Scientist: How does a small helical binder grip a surface where leucines and valines lie among glutamates and an arginine? It has to cover the greasy part without leaving charges stranded. The target is an AlpA family phage regulatory protein from Achromobacter, possibly a single domain of it.

Target sequence: MNHRTLVSVPRAMELSGHRSRSSFYRRIQTDQLFPRPVKLGRSTRFVLEEIVAWVESKIAERDSPPAQQRQ

Starting minibinder: SSEEEEREKRRNRIFLAILVELRRLKRELETATSEAEKERILRKLERIQRIVEELREDIREHEAGEEDKEIVRYIVRVIVRILRALRSQ

Structure prediction before any mutation:
């Protein structure tokens, strides 16, 4: 059951909340947990499930109980 | 066009909301032990199915791209998987 949906860079940007290519590529460079691009010849794609999981994790970080030392 | 951009942005927000909720439902199902918990999951899925029906109509009416259709097909596959898991319990 490894049905992976690949999405374009504009789609990945919109879903992950990045409004510019520069901020998007900076995220890739600086966030080890951000999805890695998939190269298909000359095109760059992202695994949909990975983008969603990353967004979900950011929502969870914001909503974490106060026991966290993330401040 | 501006109207087309707004429609695409709306679809992306809905895609994301559905996919995040489906991930939550999958986790809830893994730990669900009571019939009440399973019924709550089923009700949430039924709401998502109605939203997906609206998405499919919107995509067809506005000739949205192939990627939109691929995302909807993926959403449907996840829904079916959760429904099958609910029935097997």
């Amino acid at each position: 059951m490894n049905h992976r949906t690949l999405v374009s860079v504009p789609r990945a940007m919109e879903l992950s909340g990045h409004r510019s290519r520069s901020s998007f590529y900076r995220r890739i460079q600086t966030d080890q947990l951000f999805p890695r691009p998939v190269k298909l010849g000359r095109s760059t794609r992202f695994v949909l499930e990975e983008i969603v999981a990353w967004v979900e994790s950011k929502i969870a970080e914001r909503d974490s109980p106060p026991a966290q030392q993330r401040q | 066009s501006s109207e087309e951009e707004e429609r695409e942005k709306r679809r992306n927000r809905i895609f994301l909301a559905i996919l995040v909720e489906l991930r939550r439902l999958k986790r809830e199902l893994e730990t669900a032990t009571s019939e009440a918990e399973k019924e709550r999951i089923l009700r949430k899925l039924e709401r998502i199915q109605r939203i997906v029906e609206e998405l499919r109509e919107d995509i067809r009416e506005h000739e949205a791209g192939e990627e939109d259709k691929e995302i909807v097909r993926y959403i449907v596959r996840v829904i079916v998987r959760i429904l099958r898991a609910l029935r097997s319990q």

Colleague: Every structure and outcome here is computed, and no affinity is measured. The binder starts with helices 1 and 3 against a site that includes the target's helical residues Arg11, Glu14, Leu15, Leu48, Glu49, Val52, Val55 and Glu56, plus loop residues Val7 and Ser8. Each round makes changes to the incumbent, the best design so far, and is compared with it.

Scientist: What comes of N12S+R23E+R47E?

Colleague: It is predicted to bind far worse. On binder helix 1, Arg23 forms a salt bridge with target Glu56, whereas Glu23 hardly reaches it and brings a like charge, a plausible cause. Binder Ser12 trades asparagine's packing on target Glu14 and Leu15 for a hydrogen bond to Glu14, keeping the one to Arg11. Position 47, on binder helix 2, makes no lasting contact either way. The changes come together, so blame is uncertain.

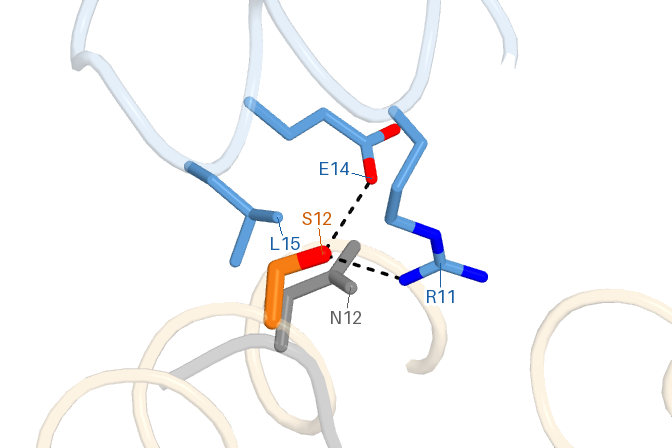
N12S is shown near target Arg11, Glu14 and Leu15, with the old side chain gray, the new one orange and target residues blue. Here and below, any dashes link polar atoms that lie close in one sampled model; the text goes by what most predictions agree on, which may be fewer bonds.

Scientist: And N12R+L16K+I71W?

Colleague: The prediction is strongly harmful, with no reliable placement of the binder. In the incumbent, Leu16 on helix 1 rests on target Val55, and Ile71 on helix 3 touches target Val7, Arg11 and Leu48. Lysine might bury a charge, tryptophan might crowd, and binder Arg12 might repel target Arg11, but these cannot be separated.

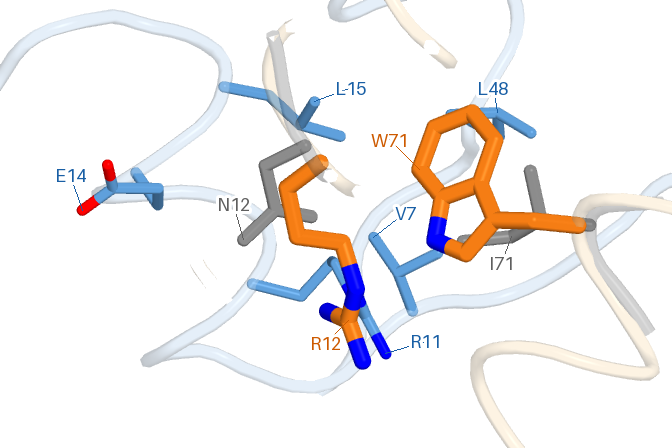
I71W and N12R are overlaid on the earlier design's pose, near target Val7, Arg11, Glu14, Leu15 and Leu48.

Scientist: What does Y74I do?

Colleague: That design is predicted to bind worse. Tyr74, on binder helix 3, lies against target Leu48 and hydrogen-bonds to Glu49. Isoleucine touches target Thr5 instead, and binder Ile71 loses target Val7. A short, branched side chain probably cannot cover what the ring covers.

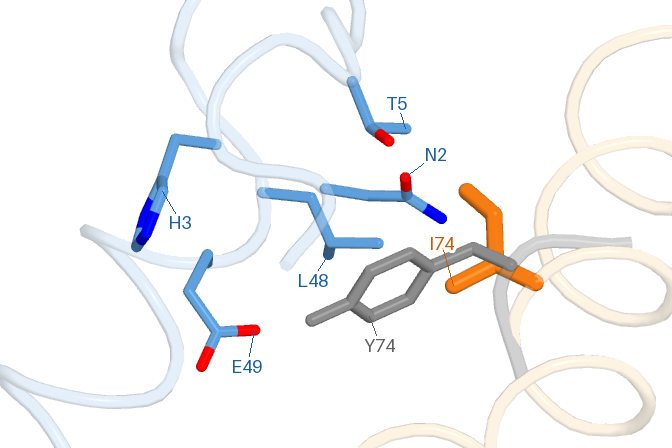
Y74I is shown with target Thr5, Leu48 and Glu49.

Scientist: How about R23F+E70D+Y74L?

Colleague: Together they are predicted to be harmful. Binder Phe23 settles on target Glu49 and Val52, giving up the Glu56 salt bridge. Binder Leu74 touches target Leu48 and Glu49 without a hydrogen bond, while position 70 on helix 3 only grazes the target's loop before and after. Helix 1 gains some packing, which apparently does not make up for the losses.

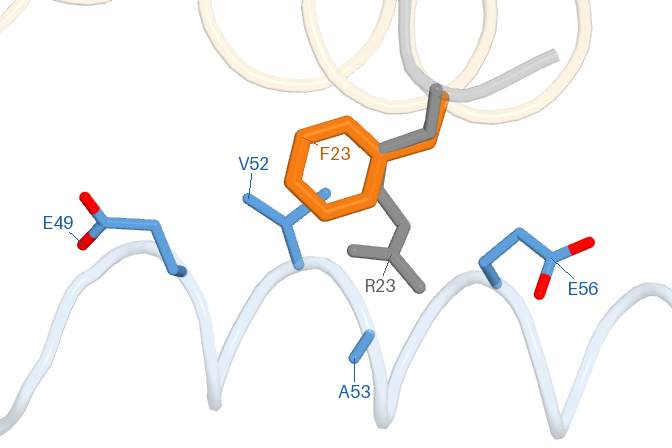
R23F is shown with target Glu49, Val52, Ala53 and Glu56.

Scientist: What happens with E67I?

Colleague: Much worse binding is predicted, and the complex has no dependable arrangement. Glu67, on binder helix 3, packs against target Val7 and Arg11, pairs with Arg11's charge, and hydrogen-bonds to both the backbone and side chain of target Ser8. Isoleucine can supply none of those polar links, which suggests the carboxylate anchors this helix.

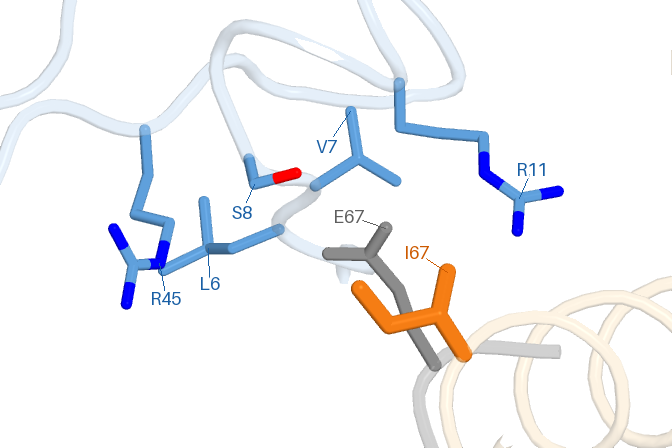
E67I is shown with target Val7, Ser8 and Arg11.

Scientist: What about N12S alone?

Colleague: It is predicted to bind better and becomes the incumbent. Binder Ser12 keeps the hydrogen bond to target Arg11 and sheds the packing on Glu14 and Leu15. Those contacts do not explain the gain, though a smaller polar residue may fit more easily. The first round's loss therefore probably comes from its other changes, with R23E the likelier cause.

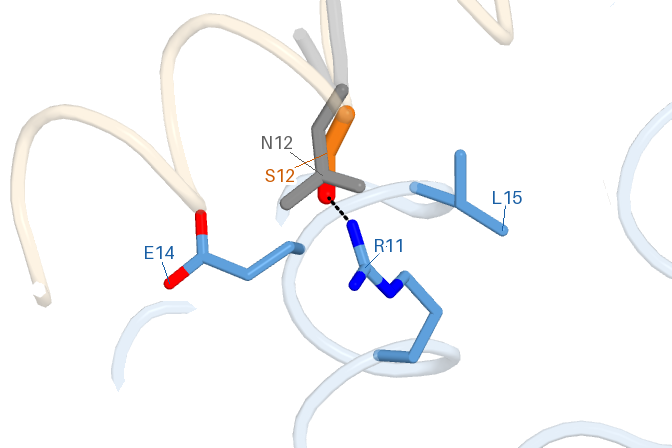
N12S is shown with target Arg11, Glu14 and Leu15.

Scientist: With Ser12 carried forward, how does I71A fare?

Colleague: Far worse, by the prediction. Alanine only brushes target Thr5 and Leu48, where isoleucine fills the space among Val7, Arg11 and Leu48. Binder Glu67 also stops packing on target Arg11, and binder Tyr74 loses its hydrogen bond to target Glu49. Despite new contacts from helix 1, the missing bulk seems to unsettle helix 3.

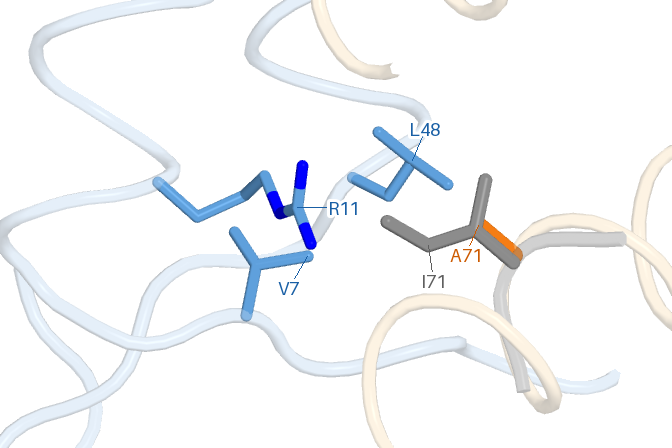
I71A is shown with target Val7, Arg11 and Leu48.

Scientist: And L16E?

Colleague: This is predicted to be very harmful, leaving the binder's position uncertain. In the incumbent, Leu16 covers target Val52 and Val55. Valines offer a carboxylate nothing to replace the water it would lose, so burying a charge there is the likely problem.

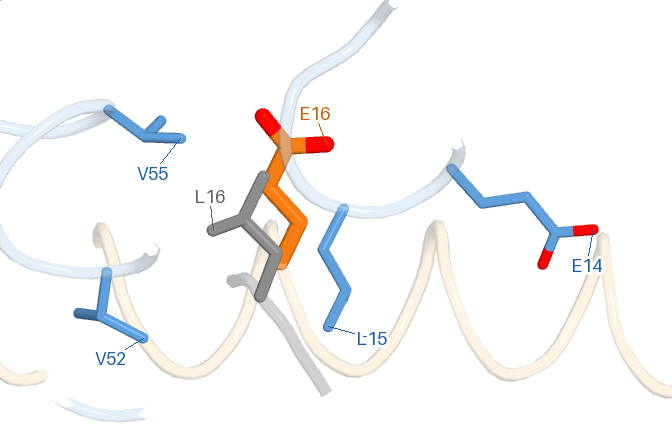
L16E is shown with target Glu14, Leu15, Val52 and Val55.

Scientist: What follows from E8S+L16I+E53A?

Colleague: The combination is predicted to bind better, making it the new incumbent. On helix 1, binder Glu8 only skims target Arg11, but serine there hydrogen-bonds to target Glu14, which binder Ser12 now also bonds to and packs against. Binder Ile16 covers the same valines as leucine, and binder position 53, on helix 2, has no steady contact. Replacing an acid with a hydroxyl near target Glu14 makes chemical sense, but no single change can take the credit.

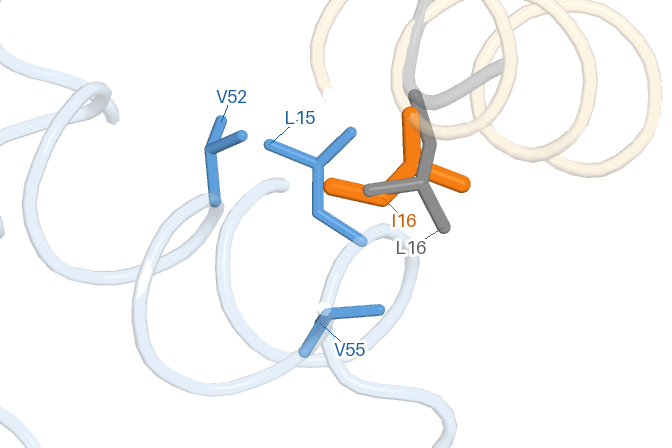
L16I is shown with target Leu15, Val52 and Val55.

Scientist: On that new background, what does E67F give?

Colleague: A design predicted to bind much worse. The ring still packs on target Val7 and Arg11, but the salt bridge and the hydrogen bonds to target Ser8 vanish. Binder Ile71 loses target Val7 and Arg11, and binder Ser8 takes over from Ser12 in bonding to that arginine. Packing alone appears unable to replace glutamate's polar links.

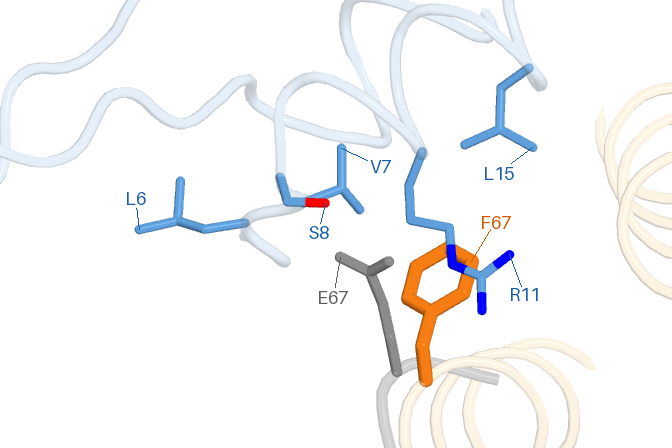
E67F is shown with target Val7, Ser8 and Arg11.

Scientist: How does V20G+R24L+I71L compare?

Colleague: It is predicted to do substantial harm. On binder helix 1, Val20's packing on target Glu56 fades with glycine, and Leu24 loses arginine's faint touch there. Binder Arg23 and Arg27 both lose their salt bridges to that glutamate, while binder Leu71 keeps target Arg11 and Leu48 but misses Val7. Glycine may loosen the helix, though the altered shape at 71 could matter too.

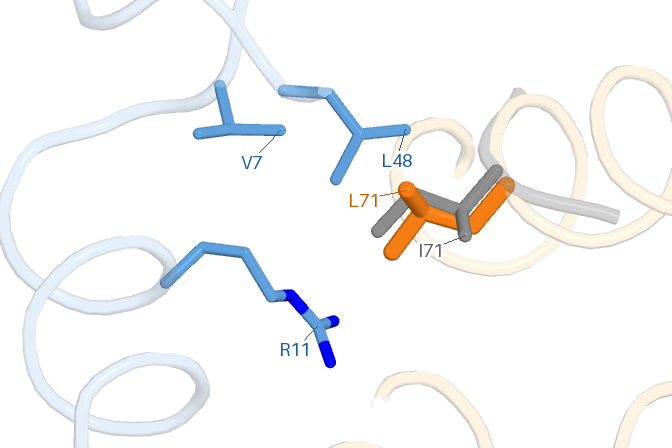
I71L is shown with target Val7, Arg11 and Leu48.

Scientist: What is the outcome for Y74W?

Colleague: It is predicted to be harmless, with no clear gain, so Tyr74 stays. Tryptophan still packs on target Leu48 and Glu49, and touches His3 in place of Thr5. The hydrogen bond to Glu49 goes without evident cost, suggesting that a broad aromatic face matters more than the hydroxyl.

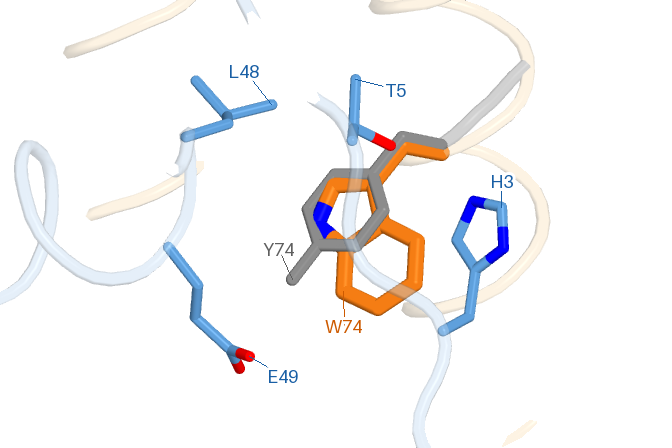
Y74W is shown with target His3, Thr5, Leu48 and Glu49.

Scientist: And I16L+V20A+R23N?

Colleague: Here the prediction is worse binding. Binder Leu16 and Ala20 keep the same target partners as their predecessors. Binder Asn23 hydrogen-bonds to target Glu56 but loses the salt bridge and the packing on target Val52 and Ala53. Arginine's length and charge are probably missed, although the other changes may contribute.

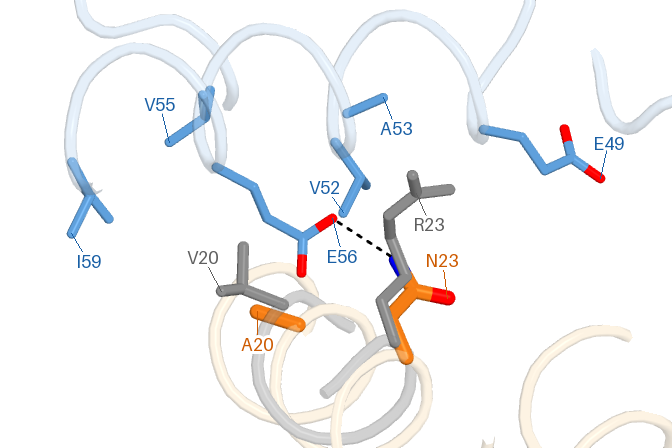
R23N and V20A are shown with target Val52, Ala53 and Glu56.

Scientist: What about R81V?

Colleague: Predicted binding is about the same, and the incumbent stands. Arg81, on binder helix 3, only grazes target Met1, and valine makes no lasting contact, so there seems little to lose.

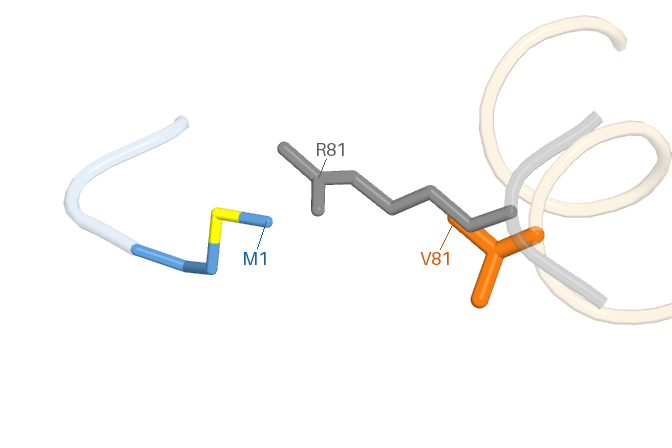
R81V is shown with target Met1.

Scientist: How does E5D turn out?

Colleague: It is predicted to be neutral and is not kept. Neither acid at this position, early in binder helix 1, holds a contact with the target, and the charge is unchanged.

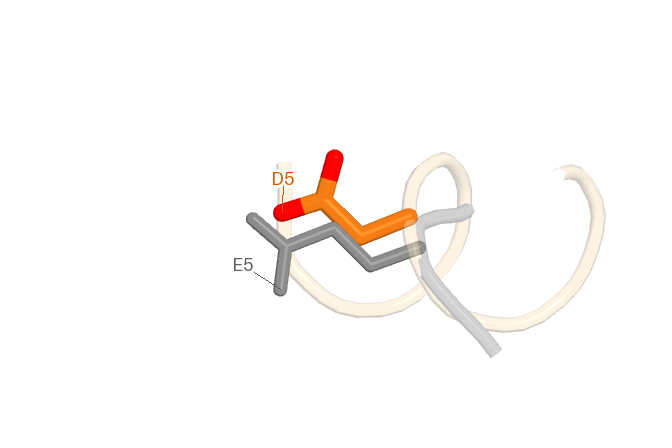
E5D is shown with no target residue close enough to draw.

Scientist: What does L19Y do?

Colleague: The design is predicted to bind far worse. Like leucine, tyrosine at this helix 1 position packs on target Leu48 and Val52. But binder Arg23 loses target Val52 and binder Tyr74 loses target Leu48, even as binder Ile16 gains target Leu15. The larger ring probably pushes its neighbours off the hydrophobic patch.

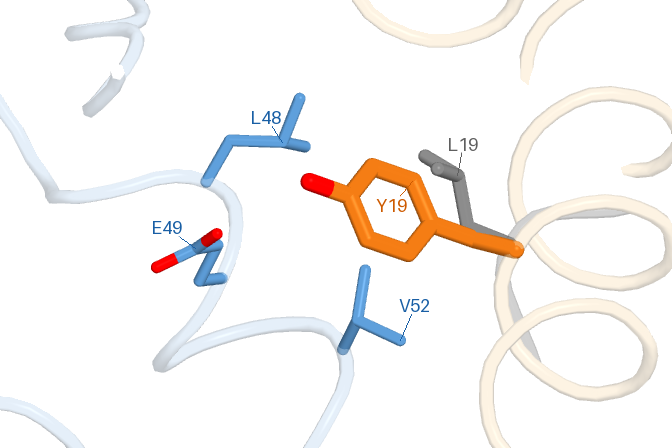
L19Y is shown with target Leu48, Glu49 and Val52.

Scientist: And V20A+R23L+I71T?

Colleague: That set is predicted to be severely harmful, and no trustworthy pose emerges. Binder Leu23 cannot form a salt bridge with target Glu56, Ala20 offers that residue less surface, and binder Thr71 would bring a hydroxyl toward target Val7 and Leu48. Any of these could contribute.

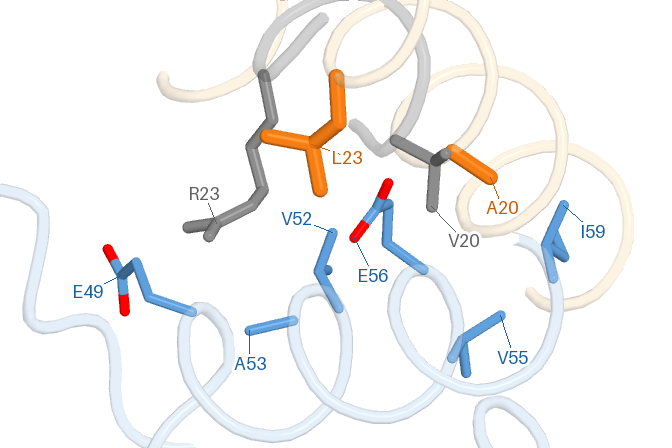
R23L and V20A are shown with target Val52, Ala53 and Glu56.

Scientist: Which design comes out best overall?

Colleague: The one carrying E8S+N12S+L16I+E53A. It is predicted to bind better than the start, with a confidently modelled interface.

Final sequence: SSEEEERSKRRSRIFIAILVELRRLKRELETATSEAEKERILRKLERIQRIVAELREDIREHEAGEEDKEIVRYIVRVIVRILRALRSQ

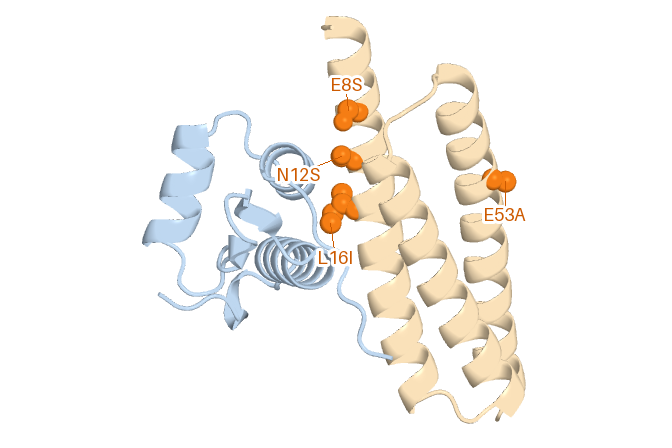
The whole final complex is shown with the target pale blue, the binder pale orange and side chains that differ from the start as orange spheres.

Scientist: So what does this target want from a binder?

Colleague: The predictions favor a fitted hydrophobic centre with matched polar groups around it. Binder positions 16, 19 and 71 suit medium aliphatic side chains covering target Val7, Leu48, Val52 and Val55. Position 74 suits a large aromatic, tyrosine or tryptophan. Binder Glu67 supplies the carboxylate for target Ser8 and Arg11, with binder Asp68 also pairing with that arginine.

Small hydroxyl residues at binder positions 8 and 12 suit target Glu14 and Arg11, though only Ser12 is tested alone. Binder Val20, Arg23 and Arg27 meet target Glu56, and every design replacing Arg23 is predicted to bind worse, always with other changes present. The predictions argue against a charge at binder position 16, a tyrosine at 19, a hydrophobic residue at 67, and shrinking 71 or 74.